Interviewer: A lone histidine sits among the aromatic and charged side chains of this site, on a SnoaL-like domain-containing protein from Ferruginibacter sp. The target sequence is: MIKNKLMLLIAICMLSLNSPAQVKSNNKNMYQNIANSIFNGWQTGEAGRGYYNFKKYVVADGFQYFSHPLLGNYSGKEAYEKLIGLVKEREVKPNMLKFSNIISYQHNNSFCFQFDSEGKVADGFDYKGYNIIQLEIKEGKLIGFREYFGYINPSWFK

The starting minibinder is: GDVTLQQLKAVLDEAERLAARRGPGDRRAQRILDEARQIFGQVLMAYQQFRGAVSSASSPEEAEELERRFRAYKREERARMLELREQLE

This is the structural model for those sequences.
Amino acid sequence: MIKNKLMLLIAICMLSLNSPAQVKSNNKNMYQNIANSIFNGWQTGEAGRGYYNFKKYVVADGFQYFSHPLLGNYSGKEAYEKLIGLVKEREVKPNMLKFSNIISYQHNNSFCFQFDSEGKVADGFDYKGYNIIQLEIKEGKLIGFREYFGYINPSWFK
Amino acid sequence: GDVTLQQLKAVLDEAERLAARRGPGDRRAQRILDEARQIFGQVLMAYQQFRGAVSSASSPEEAEELERRFRAYKREERARMLELREQLE
Repeated sequence: MIKNKLMLLIAICMLSLNSPAQVKSNNKNMYQNIANSIFNGWQTGEAGRGYYNFKKYVVADGFQYFSHPLLGNYSGKEAYEKLIGLVKEREVKPNMLKFSNIISYQHNNSFCFQFDSEGKVADGFDYKGYNIIQLEIKEGKLIGFREYFGYINPSWFK
Repeated sequence: GDVTLQQLKAVLDEAERLAARRGPGDRRAQRILDEARQIFGQVLMAYQQFRGAVSSASSPEEAEELERRFRAYKREERARMLELREQLE
């Protein structure tokens, strides 16, 4: 009798812990994990180990935007094709980059990763950059990709 | 006229030579050289992105616009690299 009342109390507490706010928090953690996986897949590709772990999250259906400061802004199917075209070029001529100082931020389903990148780019040239990638995620898939790669003139920090 | 990646590399190679003349202890010369290296690296990354976008262009007009944007970008970055090289002279 005491054992049964304790099990019922535990079950009631477990149900209370699954409140709408707690369920919403669990979904946020799931999207954070997915965003981290997508970013790690990008990092693996830029390290010359292939983009499979990035590409598996990228689907044509429902893809929304690809934005790049030099290439422009694209939507829908065209945005998907631009992102995949970028990846294909980098698979042919892979970079050997190491990311460091990674900081991420989240607002709703948008995840922004700030990081430093250093190493060799295609053709063996040295590269050092300060970068931001924004990921838009819906239903466990990447639906938006915005890249900022920056030249930062050191004289601006005097 | 279109700026080639080889022409940009030649500007960088001269900057390397000029910085070497000043010696490894010239911290200002080394910072200038590092900036030139970063500019060239950014152009290489942009080239990869440009080729990817052109390969998926939906029309000859889009491909031409992308090429025009990349030519303008290379011109701007060449000018910046030349300014840095002059600071090493």

What is our evidence?

Designer: Every structure and effect is computed, by comparing predicted interfaces, and none is measured. Each mutant is compared with the parent, the best design so far. The starting binder has no reliable placement on the target.

Interviewer: Take the binder swaps K9L, in helix 1, and Q48F, in helix 2.

Designer: Neither old residue has a dependable contact. The mutant ranks worse and still lacks a convincing pose, so the structure cannot say why.

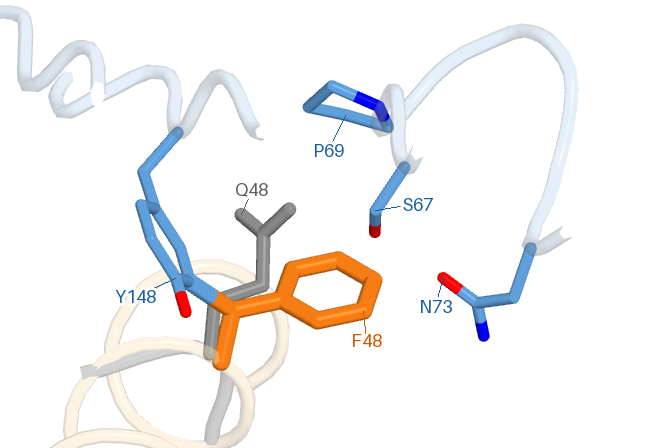
Q48F near target S67, P69, N73 and Y148, old binder overlaid on the new pose, with the old side chain gray, the new orange and target residues blue. The close-ups each come from a single predicted structure, whose polar contacts are dashed; the text counts only contacts that most of the models share.

Interviewer: What about L66E and Y73S in helix 3?

Designer: Their original partners are unknown too. Predicted affinity decreases. Both swaps remove hydrophobic surface, but the placement is too uncertain to blame that.

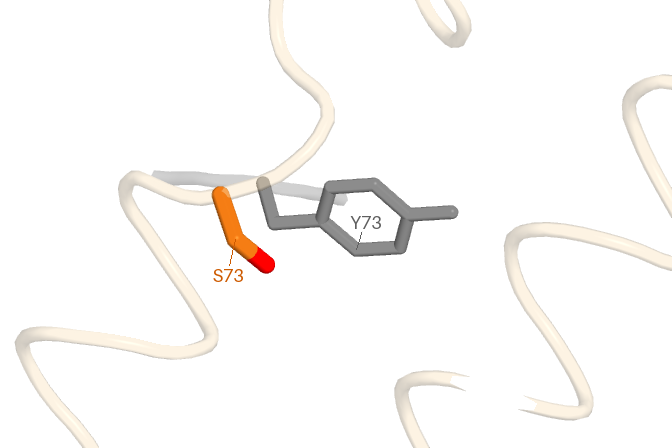
Y73S, old binder overlaid on the new pose, with no target residue close enough to draw.

Interviewer: And I39F with Q48R?

Designer: Both lie in helix 2, without established partners. This is a poorer predicted binder, with no trustworthy contacts to explain it.

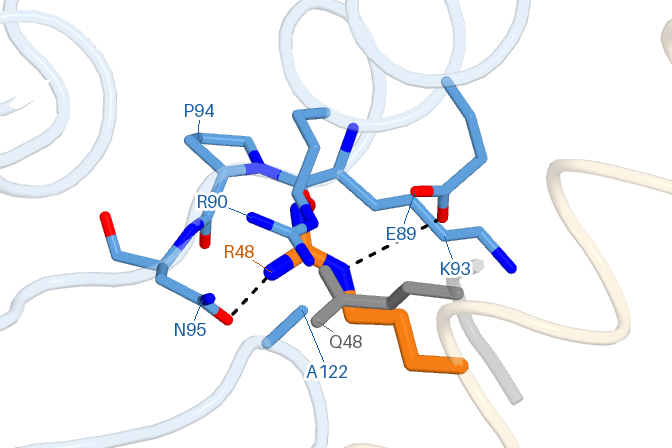
Q48R near target E89, R90, K93 and N95.

Interviewer: K9Y and L44F add aromatic rings.

Designer: They replace residues with no settled contacts, and the pair is expected to reduce affinity. The pose stays unresolved.

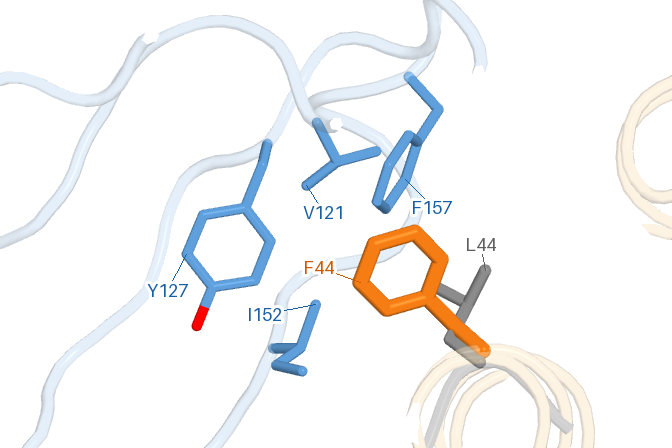
L44F near target V121, Y127, I152 and F157, old binder overlaid on the new pose.

Interviewer: How about A46S and Q49H in helix 2?

Designer: Again the old residues have no defined partners. Predicted affinity increases, and this becomes the parent. A credible pose appears: binder H49 packs against target H68, L71, L86 and F149 and hydrogen-bonds to E147, while binder S46 grazes L70 and F149. Histidine offers a flat ring and polar nitrogens, which plausibly suits this mixed pocket, though the swaps aren't separated.

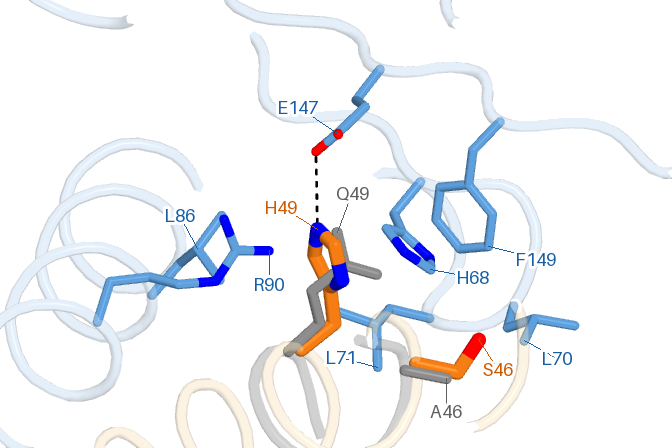
Q49H and A46S near target H68, L70, L71, L86, E147 and F149.

Interviewer: What do G52N and A57E do?

Designer: Binder G52 lightly brushes target G85, L86 and E89, and A57, in a loop, brushes K82. The mutant ranks far worse and loses its reliable pose. Asparagine may not fit where glycine lies against the target helix, but A57E could contribute.

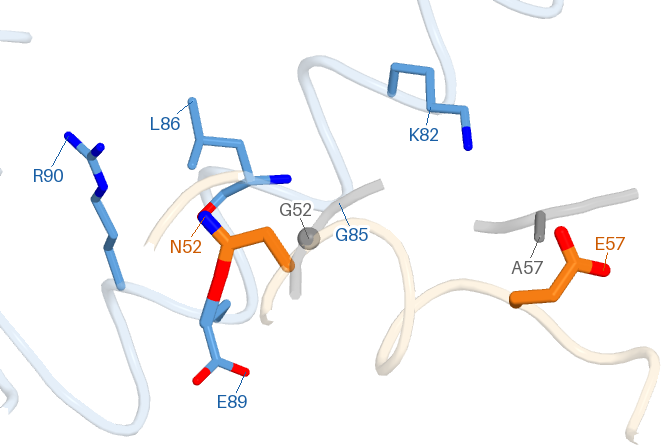
G52N and A57E near target K82, G85, L86 and E89.

Interviewer: Consider Q6F and E35Q.

Designer: Binder Q6 just reaches target F125, and E35 skims Y151 and P154. Predicted affinity is essentially unchanged, so the parent stays. Neither replacement keeps a steady contact, suggesting those glancing touches matter little.

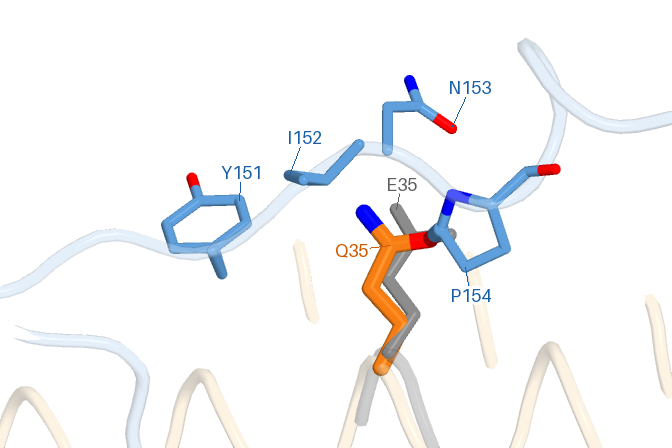
E35Q near target Y151, I152, N153 and P154.

Interviewer: And V11L with H49Q?

Designer: Binder V11 has no lasting target contact, while H49 fills the pocket beside target E147. Predicted affinity decreases sharply, and the placement becomes uncertain. S46 is still present, so it seems insufficient alone. Glutamine can hydrogen-bond but lacks the ring, the likelier loss, although V11L isn't excluded.

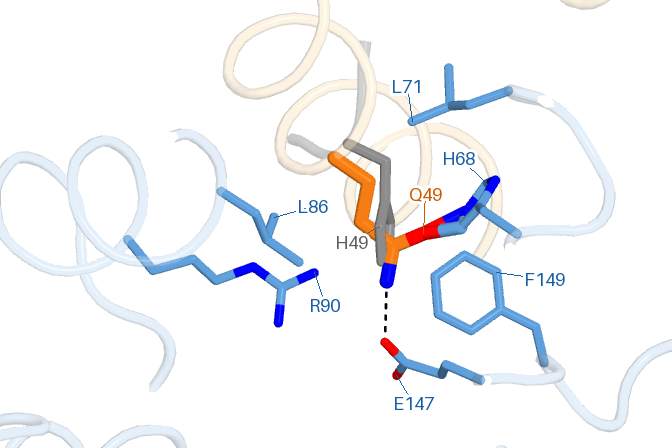
H49Q near target H68, L71, L86, E147 and F149.

Interviewer: What happens with F40Y and E62D?

Designer: Binder F40 rests on target F125. E62, in helix 3, forms a salt bridge with K82 but sits near the like-charged E78. The mutant is predicted to bind more tightly, and both swaps carry forward. Y40 keeps F125, while D62 stays near E78 without the bridge. Binder L12 gains packing on F125 and L44 on A122, but K9 leaves F125, and the hydrogen bonds from H49 to E147 and R80 to Y151 disappear. These trades don't clearly explain the gain.

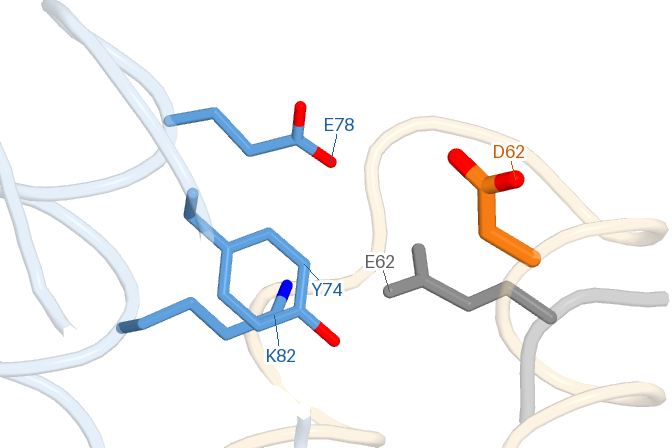
E62D near target Y74, E78 and K82.

Interviewer: How do E35K and S56D fare?

Designer: Binder E35 skims target Y151 and P154, while S56 packs against E81 and has a backbone hydrogen bond with K82. This is a much poorer predicted binder, without a dependable pose. Aspartate beside E81 may be repelled, though the charge reversal at 35 could also matter.

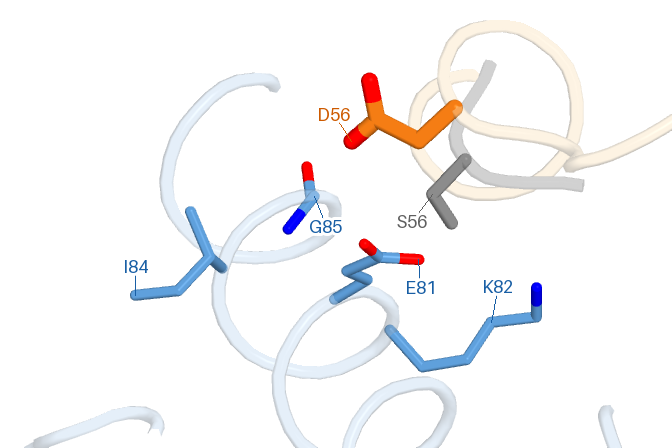
S56D near target E81, K82 and G85, overlaid on the parent's pose.

Interviewer: Take F50M and G52R.

Designer: Binder F50 lies against target L70 and L71, and G52 is close to G85, L86 and E89. The pair is expected to reduce affinity greatly, and no firm placement survives. Both replacements of G52 add bulk, so crowding is a consistent guess, but neither comes alone.

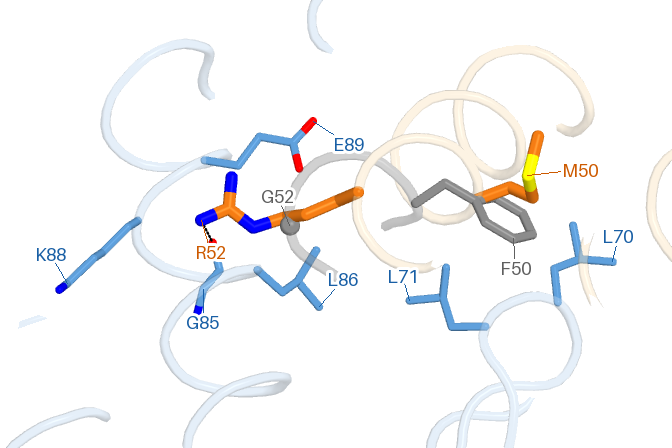
G52R and F50M near target L70, L71, G85, L86 and E89.

Interviewer: And Q42L with H49E?

Designer: Binder Q42 packs on target F149. H49 fills its pocket, here hydrogen-bonding to H68 and R90. The mutant ranks far worse, its pose unresolved. Glutamate, like glutamine, lacks the ring, and it would bring negative charge near target E147. Q42L may share responsibility.

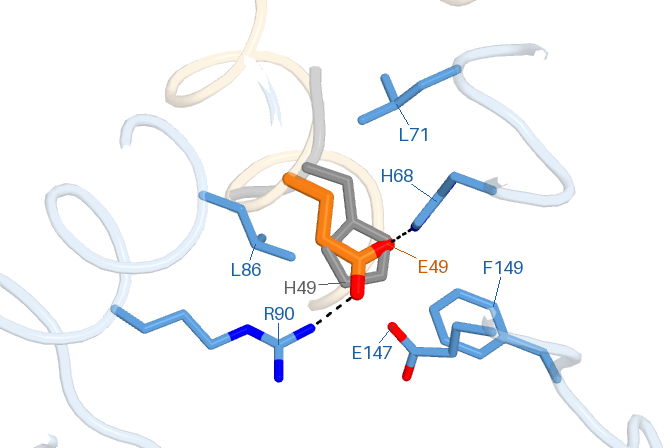
H49E near target H68, L86, R90, E147 and F149.

Interviewer: What about R37I and L44I?

Designer: Binder R37 leans on target F125, and L44 on V121, A122 and F125. Predicted affinity decreases steeply. The pose shifts: I37 meets target I152, P154, F157 and K158, and I44 loses A122. Binder L5 reaches F125, and Q30 and L33 reach K158, but L12 and Y40 leave F125 and M45 leaves V121. The new contacts apparently don't compensate for the disrupted cluster.

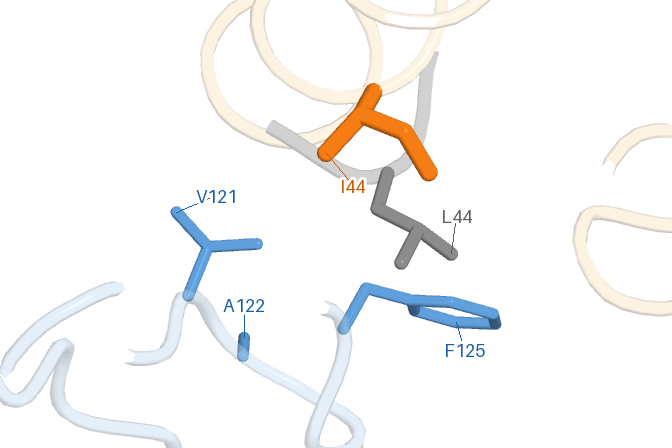
L44I near target V121, A122 and F125.

Interviewer: Suppose we pair R37D with E76I.

Designer: Binder R37 has that F125 contact, and E76, in helix 3, has no consistent partner. The mutant is predicted to bind far more weakly and has no secure pose. Like isoleucine, aspartate may be too short to replace arginine along the ring, and target D126 could repel it. Neither swap at 37 is isolated.

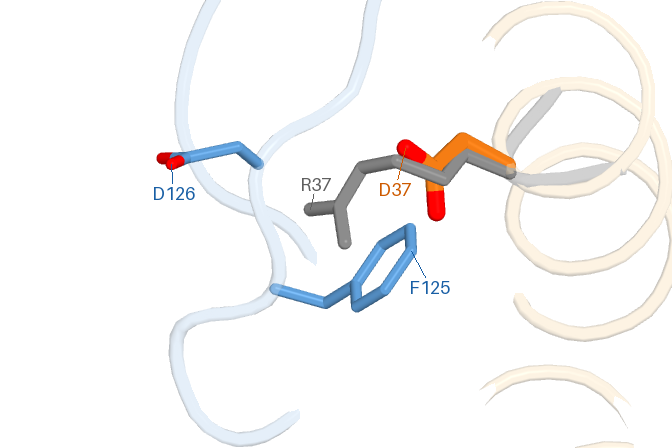
R37D near target F125 and D126, overlaid on the parent's pose.

Interviewer: And A53F with S56A?

Designer: Binder A53 touches target L71 and K82, while S56 sits against E81 and K82. These swaps are expected to enhance affinity, and they enter the parent. F53 extends to target F66, H68 and Y74 while keeping L71 and K82, probably filling space that alanine leaves empty. A56 packs on E81 and K82 and retains the backbone bond, which needs no hydroxyl. Binder H49 trades its bond to H68 for E147, E35 packs on Y151, and R69 packs on L71 as F50 leaves L70 and L71. Either swap may contribute.

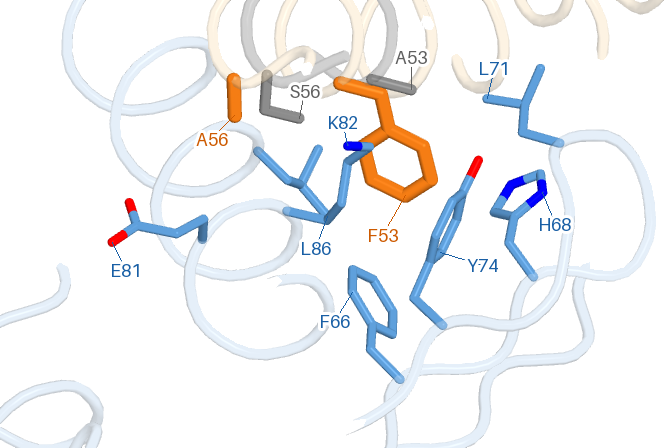
A53F and S56A near target F66, H68, L71, Y74, E81 and K82.

Interviewer: What do L5K and E77A change?

Designer: Neither binder residue has a steady target contact. The mutant ranks about the same and isn't kept. K5 forms a salt bridge with target D123, A77 finds no partner, and other contacts are traded, including the loss of binder H49's bond to R90. A peripheral bridge may earn little in competition with water.

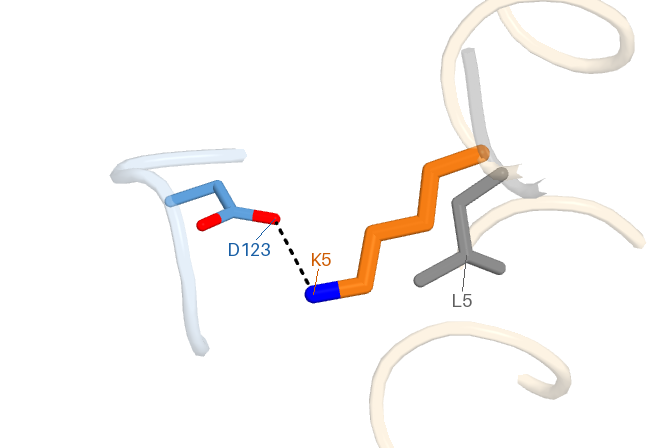
L5K near target D123.

Interviewer: How about F53Y and R69E?

Designer: Binder F53 occupies the aromatic pocket, and R69 packs on target L71 and hydrogen-bonds to its backbone. Predicted affinity decreases heavily, and the pose is no longer reliable. The added hydroxyl may not fit, and a glutamate side chain cannot donate arginine's hydrogen bond. Either could be responsible.

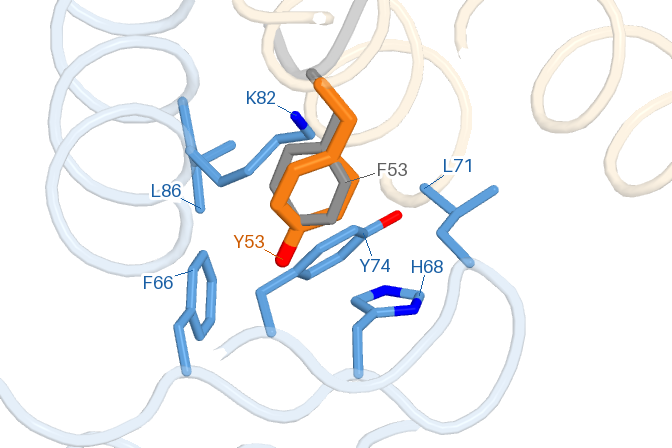
F53Y near target F66, H68, L71 and Y74, overlaid on the parent's pose.

Interviewer: Which design comes out best?

Designer: The one carrying F40Y, A46S, Q49H, A53F, S56A and E62D. It ranks far better than the start, with a confidently predicted interface. Its sequence is: GDVTLQQLKAVLDEAERLAARRGPGDRRAQRILDEARQIYGQVLMSYQHFRGFVSAASSPEDAEELERRFRAYKREERARMLELREQLE

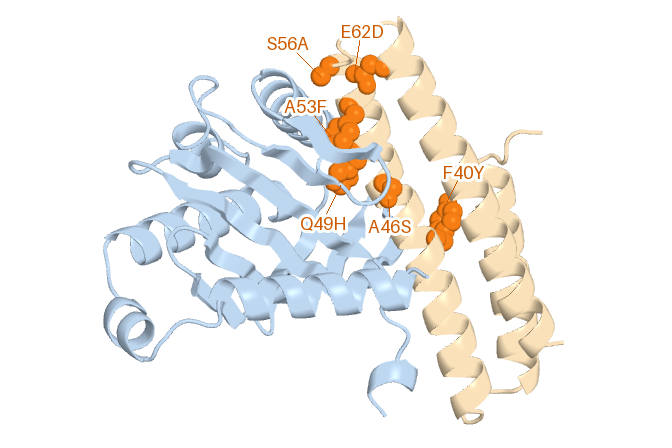
The final complex, target pale blue and binder pale orange, with side chains changed from the start as orange spheres.

Interviewer: So what does this target want?

Designer: The predictions favor an interface carried by binder helix 2. They favor histidine at 49, packing against target H68, L86 and F149 and bonding to R90 and E147, and phenylalanine at 53, against F66, H68, L71 and Y74. Positions 52 and 56 seem to need small, uncharged residues beside the target helix.

Binder L12, R37, Y40 and L44 supply long or aromatic side chains around target F125, and M45 adds hydrophobic packing on L97, V121, Y127 and F149. Polar contacts line the edge: binder Q48 with R90 and N95, R51 with E89, R69 with the L71 backbone, and D62 with K82, a bridge present again in the final model.

The predictions disfavor losing the ring at 49, bulk at 52, aspartate at 56, shorter residues at 37, and F53Y combined with R69E. Since every swap comes paired, each single-position preference remains an inference.